# Nanobody replacements against a Bacillota hexapeptide-repeat transferase

Target, a Bacillota hexapeptide-repeat transferase or possibly one domain of it: MPGVLGVIGIVGTGGHAKVVVDIFNRRGRGGFVFFDSNPPSIDRSYFHGPVHYDSPENLSSFIHLVEGWHVAIGDPAQRKNKLEQIMGMGAKLLSAIHDGSIIADDAIIGDGTAIMAGAVINPCTNIGRGCIINTAAGVDHDCQISDYVNIGPGCRLAGGVHIGKLTNLGLGAVVIPGIRIGRNCIIGAGAAVIFDIPDNSVAVGVPARIIKTKSNP

Starting nanobody (VHH): QVQLVESGGGMVQPGGSLRLSCAASGFSISDYTMHWVRRAPGKGPEWVSTIDDDGDDTNYADSVEGRFTISRDNAKNTLYLQMNSLKPEDTALYYCAKYSRKSGGTSELYWGQGTQVTVSS

Folding the sequences together gives this model.
């Protein structure tokens, strides 16, 4: 068999990728091929398997040879970029869902999303494509989490929260019920969000206040 | 039934321009992330550009950025690729593609028959 049957293609080999690989190993899905922008920098003591530059040529040559793909890049915009690239080549996207997470039966989880240990996702919640729901984060009922969102470790989102695409919630941020956070926002670690946050905002503090506006990604 | 029909290809000299069109039927183009993909002779698929389903954010391969522009007209249910400053290495069969976005269903790429672009002196 010329393919690498049962092998998963992983784009990215940073710290986040270590956690993603751990998730797949715990699910009995060993066997990886890695792709990185700087392969010589990869931690070979942790990452076992072939490593290639993430050039379009290399990605294209493997797109149908592996069982599926996961983009293990922490930065939302870079993750979106690589996901769109391999999606356009026909990649099958795999979510990385830790067996220690608790996800309501009716919750919808987009492909290519990572859900870490101790995360809880309650009923009637939608999680988009290519998200990171990090360690011990809580996403309560009726939330709408758009594509390429990072929910940082220990974050707590109350019911009915909406998060726009590419938004990054820092470690331990909390959000009260019904809040809408726009796209491409950065919410500071430990922030308490008690008012809606418009698109392209950086908000920090308790209570969270907007300290600057981002340009579109 | 889902259908994608590409058109607008042809022969052009280096430095020239072409506009590709992709007429979609069986679904609303505004509801999906749409892609342009090309396949040169003897090579695998190469991603060219993406326009997403929210906010019309666009993304391009390094080889075409600054020269190509993806856009869509939701009223005509049509995707476009404006190609400027064309180079011989842009010669390929160009496809538009729709990618499934649901995790509950099988991920799949739908694409048309393609339109040929040939850039030569």
């Amino acid at each position: 068999m010329p393919g690498v049957l049962g092998v998963i293609g992983i784009v990215g080999t940073g710290g986040h990728a270590k956690v993603v690989v751990d998730i797949f190993n715990r699910r009995g899905r060993g066997g990886f091929v890695f792709f990185d922008s700087n392969p010589p920098s990869i931690d070979r003591s942790y990452f076992h398997g072939p490593v290639h530059y993430d050039s379009p040529e290399n990605l294209s040559s493997f797109i149908h040879l592996v069982e599926g793909w996961h983009v293990a890049i922490g930065d939302p915009a870079q993750r979106k970029n690589k996901l769109e690239q391999i999606m356009g080549m026909g990649a099958k996207l795999l979510s990385a869902i830790h067996d220690g997470s608790i996800i309501a039966d009716d919750a919808i989880i987009g492909d290519g999303t990572a859900i870490m240990a101790g995360a809880v996702i309650n009923p009637c919640t939608n999680i988009g494509r290519g998200c990171i729901i990090n360690t011990a984060a809580g996403v309560d009922h009726d939330c709408q989490i758009s594509d390429y969102v990072n929910i940082g470790p220990g974050c707590r989102l109350a019911g009915g929260v909406h998060i726009g695409k590419l938004t990054n919630l820092g470690l331990g941020a909390v959000v009260i019920p019904g809040i809408r956070i726009g796209r491409n926002c950065i919410i500071g670690a430990g922030a308490a969000v008690i008012f809606d946050i418009p698109d392209n905002s950086v908000a920090v503090g308790v209570p969270a206040r907007i300290i600057k506006t981002k340009s579109n990604p | 039934q889902v259908q994608l029909v590409e058109s607008g290809g042809g022969m052009v000299q280096p430095g020239g321009s072409l506009r590709l069109s992709c007429a979609a039927s069986g679904f609303s183009i505004s509801d999906y992330t749409m892609h342009w993909v090309r396949r040169a002779p003897g090579k695998g698929p190469e991603w060219v550009s993406t326009i997403d389903d929210d906010g019309d954010d666009t993304n391009y391969a390094d080889s075409v950025e600054g020269r190509f522009t993806i856009s869509r007209d939701n009223a005509k249910n049509t995707l476009y690729l404006q190609m400027n400053s064309l180079k011989p290495e842009d010669t390929a069969l160009y496809y538009c593609a729709k990618y499934s976005r649901k995790s509950g269903g099988t991920s799949e790429l739908y694409w048309g028959q393609g339109t040929q672009v040939t850039v030569s002196s």

The target site centres on a helical stretch from Lys80 to Met89 and the following loop, Gly90 to Leu93. Other loops add charged residues, including Asp111, Arg129, Asp147, Lys165 and Arg183.

All structures here are computer models, and the effects on binding are predicted from them rather than measured. Numbering is sequential along each chain and follows no antibody scheme. Each design makes one replacement in the nanobody and is compared with the reference, the best design so far.

## p.Tyr99Trp

Tryptophan at CDR3 position 99 makes a far poorer predicted binder than the start and is not kept. Tyr99 rests against target Met87, Ala91, Leu93 and Arg129 and hydrogen-bonds to the Ala91 backbone. The variant cannot be placed reliably, perhaps because the larger indole cannot match that fit and bonding geometry.

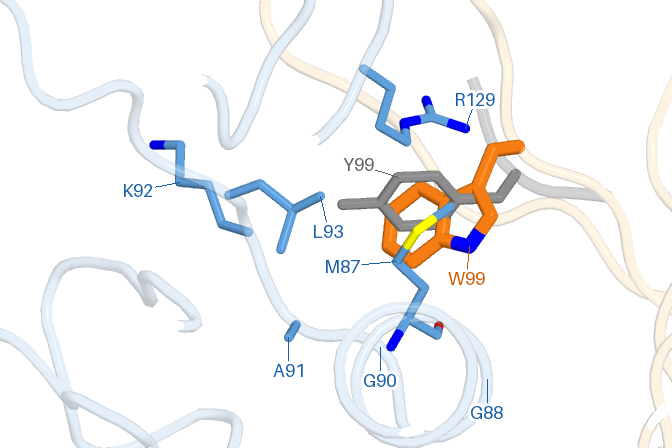
Close-up of p.Tyr99Trp, with the old side chain gray, the new one orange and target residues, including Met87, Ala91, Leu93 and Arg129, blue. Here and below, any dashes link polar atoms that lie close in one sampled model; the text follows the consensus of the predictions, so the two can differ.

## p.Asn59Ser

Serine at CDR2 position 59 brings a large predicted loss, so the start remains the reference. Asn59 hydrogen-bonds to Asn81 and Glu84 on the target helix. Serine is probably too short to span them, although the variant's binding position is too uncertain to confirm this.

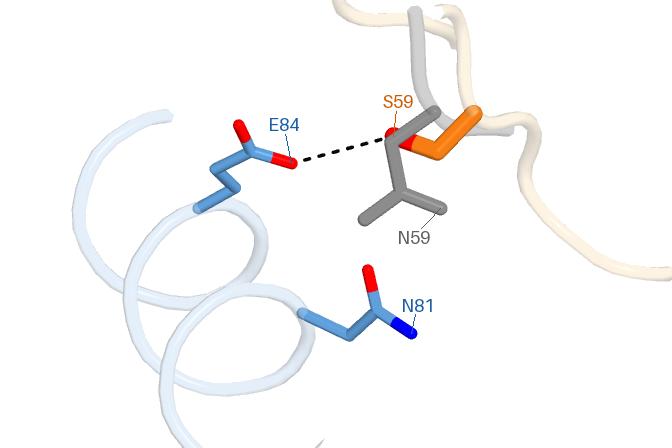
The p.Asn59Ser replacement beside target Asn81 and Glu84.

## p.Ser103Arg

This CDR3 replacement is predicted to impair binding severely and is dropped. Ser103 only grazes target Ile108 and Ile109, and the arginine variant has no dependable placement. Losing so light a contact hardly explains the result, but there may be no room for a long, charged side chain.

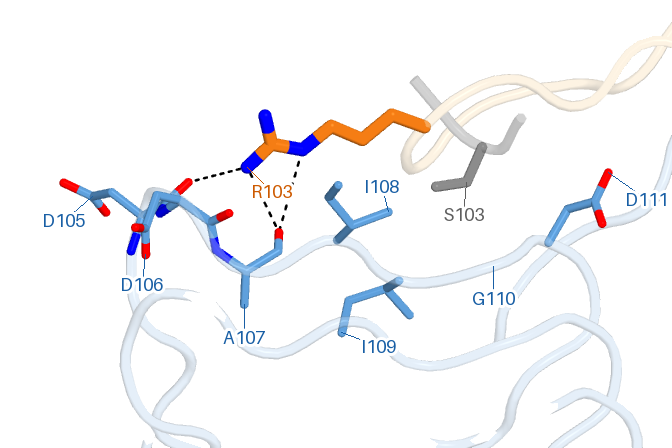
The p.Ser103Arg replacement with the target stretch from Asp105 to Asp111.

## p.Leu109Tyr

Tyrosine at CDR3 position 109 gives a better predicted binder, which becomes the reference. Leucine lies against target Gly90 alone, whereas tyrosine covers Gly88, Met89 and Gly90 and hydrogen-bonds to the Gly88 backbone. Glycines leave the main chain accessible, which plausibly suits a flat ring tipped with a hydroxyl. Elsewhere, binder Pro45 gains contact with target Met89, and binder Asp54 forms a salt bridge with target Arg183.

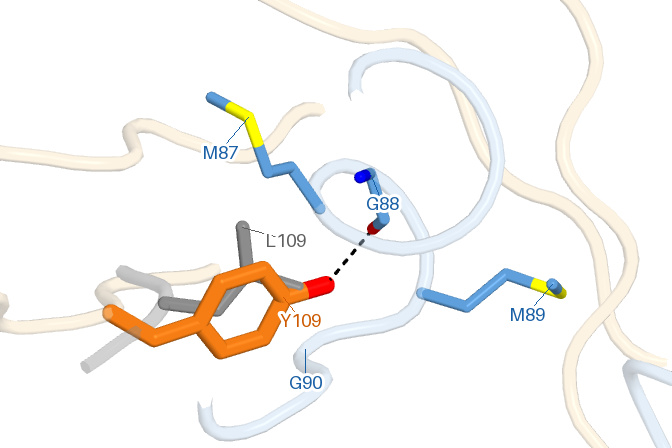
The p.Leu109Tyr replacement with target Met87, Gly88, Met89 and Gly90.

## p.Tyr99Met

A large predicted loss follows when methionine takes position 99, so tyrosine stays. In the reference, Tyr99 contacts target Met87, Leu93 and Arg129 and bonds to the Ala91 backbone. The variant yields no trustworthy complex, suggesting that a flexible hydrophobic chain cannot stand in for the ring and its hydroxyl.

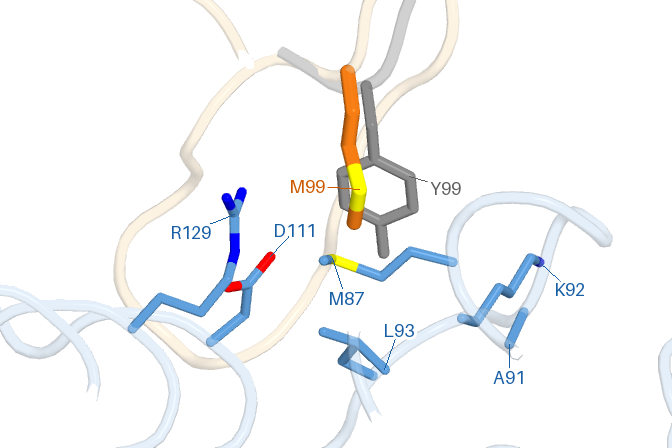
The p.Tyr99Met replacement among target residues including Met87, Ala91, Leu93 and Arg129.

## p.Asp56Gly

Predicted binding is essentially unchanged with glycine at CDR2 position 56, and the reference keeps its aspartate. Neither residue makes lasting contact with the target, which probably explains why removing the charged side chain matters so little.

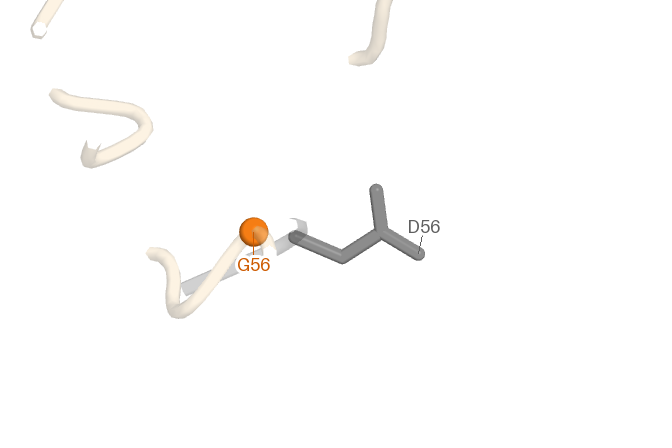
The p.Asp56Gly replacement, with no target residue close enough to draw.

## p.Asn59Ser with Tyr109 present

On the Tyr109 reference, serine at position 59 makes a poorer predicted binder and is set aside. Here the model shows serine keeping the hydrogen bond to target Glu84 but losing the one to Asn81. This supports the idea that asparagine's longer amide, both donor and acceptor, is needed to link them.

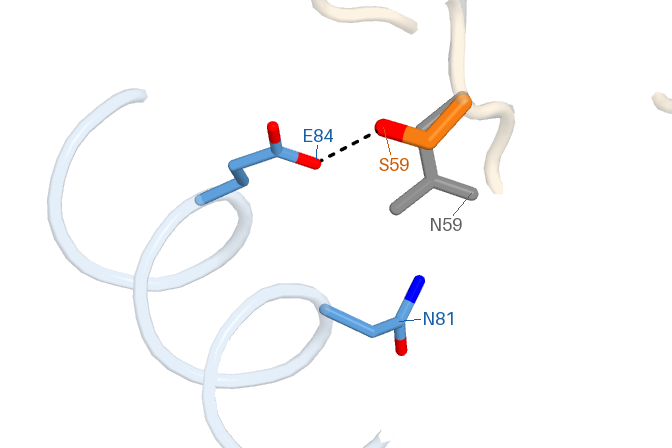
Close-up of p.Asn59Ser with target Asn81 and Glu84.

## p.Thr106Leu

Leucine at CDR3 position 106 is predicted to impair binding greatly, so threonine stays. Thr106 only brushes target Asp111, and the variant's position on the target is uncertain. A bulkier nonpolar group may sit badly beside that carboxylate, but the contacts do not account for so large an effect.

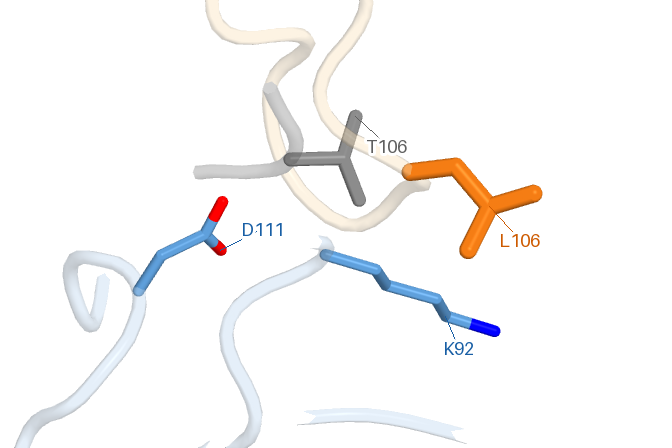
The p.Thr106Leu variant laid onto the reference pose, with target Lys92 and Asp111.

## p.Tyr99Phe

With phenylalanine at position 99, the design is a far poorer predicted binder and is not kept. The ring that meets target Met87, Leu93 and Arg129 remains, but the hydroxyl is gone, and no reliable complex emerges. Since nothing else changes, tyrosine's hydrogen bond to the target Ala91 backbone is probably important.

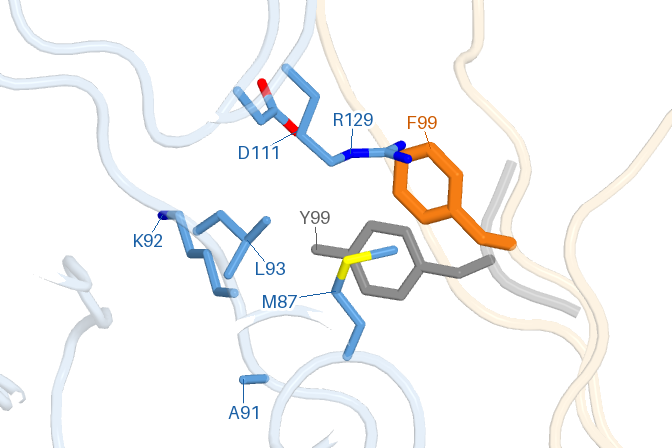
The p.Tyr99Phe variant laid onto the reference pose, with target residues including Met87, Ala91, Leu93 and Arg129.

## p.Thr33Val

Valine at CDR1 position 33 brings a predicted gain and joins Tyr109 in the reference. Threonine has no persistent target contact, while valine lightly touches target Arg129. Exchanging a hydroxyl for a methyl may suit the nonpolar surface of nearby target Met87.

The effect could also be indirect. Binder Asp53 gains a salt bridge with target Arg129, and binder Asp54 trades its bridge with target Arg183 for a backbone hydrogen bond to target Lys165.

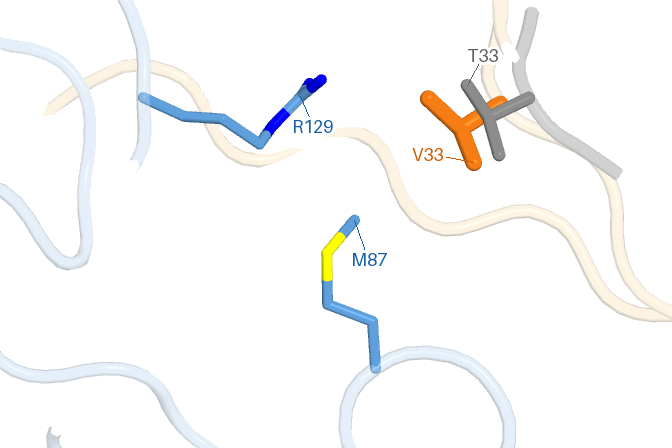
The p.Thr33Val replacement with target Met87 and Arg129.

## p.Asn59Thr

Threonine at position 59 causes a large predicted loss, and the reference stands. Like serine, it retains the hydrogen bond to target Glu84 and gives up the one to Asn81. A short hydroxyl side chain appears unable to do the amide's job.

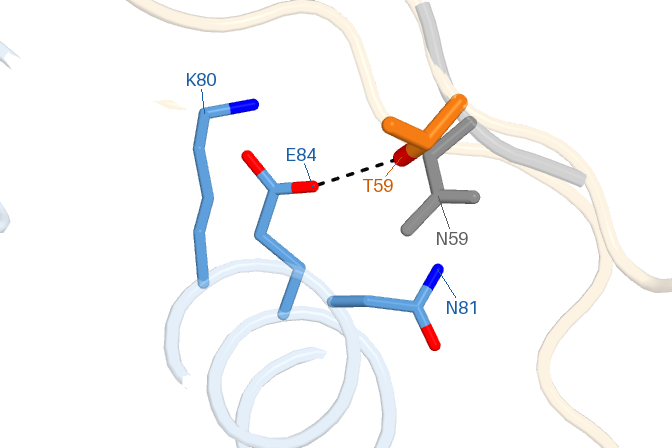
The p.Asn59Thr replacement with target Lys80, Asn81 and Glu84.

## p.Lys102Val

This CDR3 replacement is predicted to impair binding and is not carried forward. Lys102 makes glancing contact with target Asp111, whereas valine has no consistent partner. Binder Asp53 also loses its salt bridge with target Arg129, and binder Asp54 its packing against target Lys165. A long, positive side chain may suit this spot near an acidic target residue better than a short, branched one.

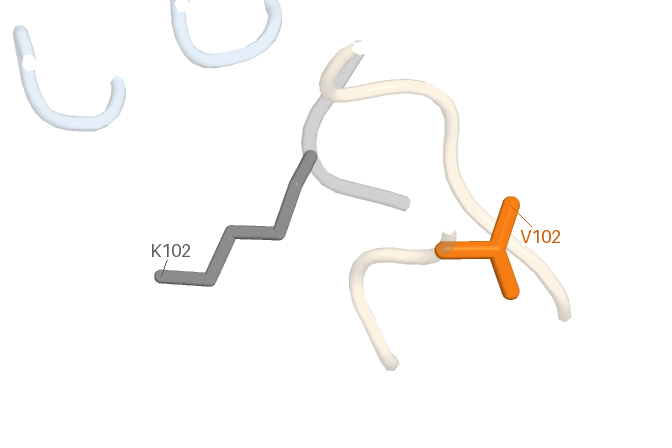
Close-up of p.Lys102Val, with the reference binder laid onto the new pose and no target residue close enough to draw.

## p.Ser100Pro

Proline at CDR3 position 100 is predicted to improve binding greatly, and this design becomes the reference. Ser100 has no stable target contact in the preceding reference, while Pro100 makes a backbone hydrogen bond to target Arg129, as serine does in the start. Neighbouring binder Tyr99 gains packing against target Ala91 and Arg129, although binder Asp53 loses its salt bridge with that arginine. Proline restricts the backbone and may hold CDR3 in a shape that seats Tyr99 well.

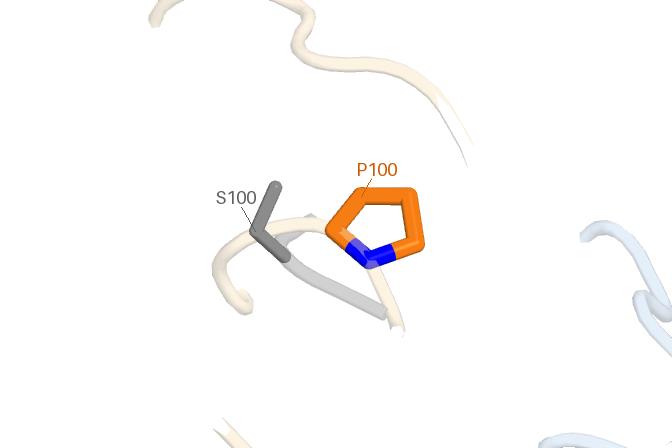
The p.Ser100Pro replacement, with no target residue near enough to be drawn.

## p.Asp57Tyr

Tyrosine at CDR2 position 57 makes a much poorer predicted binder, so aspartate stays. Asp57 forms salt bridges with target Lys165 and Arg183, and the variant has no convincing placement. A bulky, neutral ring presumably cannot make up for that charge pairing.

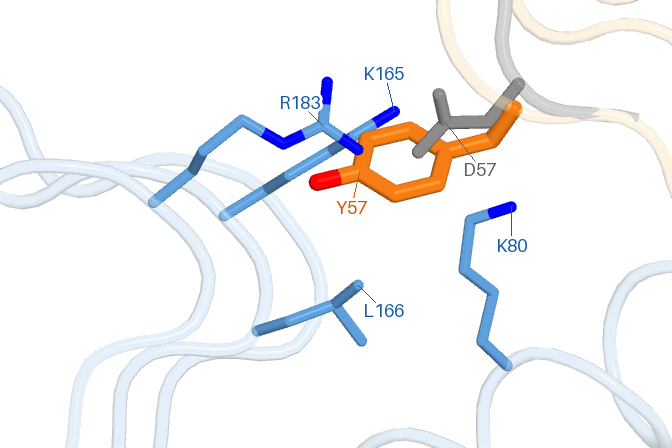
The p.Asp57Tyr variant laid onto the reference pose, with target Lys80, Lys165, Leu166 and Arg183.

## p.Asp57Lys

Lysine at position 57 gives a large predicted loss and is dropped. It puts a positive charge where aspartate pairs with target Lys165 and Arg183, and the complex cannot be modelled with confidence. Repulsion may contribute, but neutral tyrosine also fares badly, so the missing carboxylate is the likely common cause.

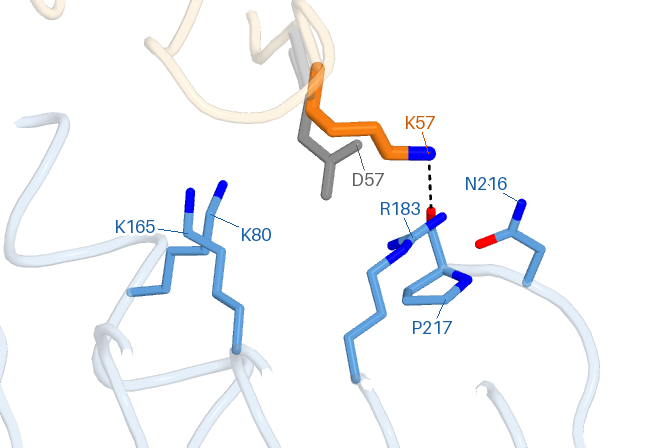
The p.Asp57Lys replacement with target residues including Lys80, Lys165 and Arg183.

## p.Thr33Val + p.Ser100Pro + p.Leu109Tyr

The best design overall carries these three replacements: QVQLVESGGGMVQPGGSLRLSCAASGFSISDYVMHWVRRAPGKGPEWVSTIDDDGDDTNYADSVEGRFTISRDNAKNTLYLQMNSLKPEDTALYYCAKYPRKSGGTSEYYWGQGTQVTVSS

It is a far better predicted binder than the start, and its interface is modelled with confidence. In this complex, binder Val33 rests against target Met87. Binder Lys102 forms a salt bridge with target Asp147 and a main-chain hydrogen bond with target Asp111.

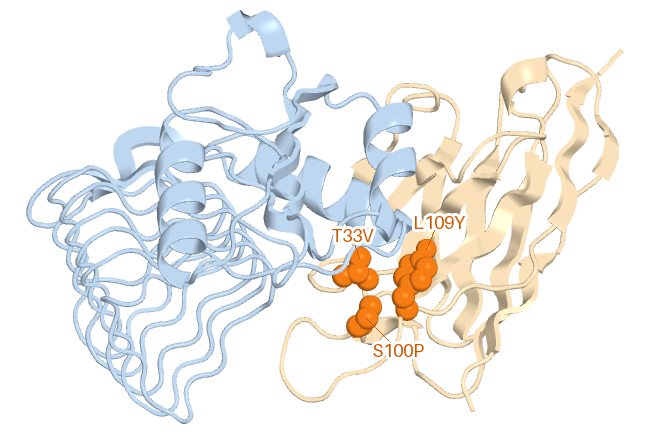
The whole final complex, with the target pale blue, the binder pale orange and the side chains that differ from the start as orange spheres.

## What this target wants from a binder

The predictions favor tyrosines at binder positions 99 and 109, where they cover the end of the target helix and the following loop and hydrogen-bond to the backbone at Ala91 and Gly88. They also favor a rigid proline at binder position 100 and a small, nonpolar valine at 33. Binder His35, Val37 and Trp47 contact the same helix, but no replacement tests them.

Among the polar contacts, the preferred binder residues are Asn59, whose amide links target Asn81 and Glu84, and Asp57, whose negative charge meets target Lys165 and Arg183. Lysine is favored at binder position 102, beside target Asp111 and Asp147.

In the binder, the predictions argue against tryptophan, methionine or phenylalanine at 99, short hydroxyl side chains at 59, loss of the acid at 57 and valine at 102. Position 56 tolerates glycine, but light contact does not guarantee freedom: the larger arginine at 103 and leucine at 106 each bring a large predicted loss.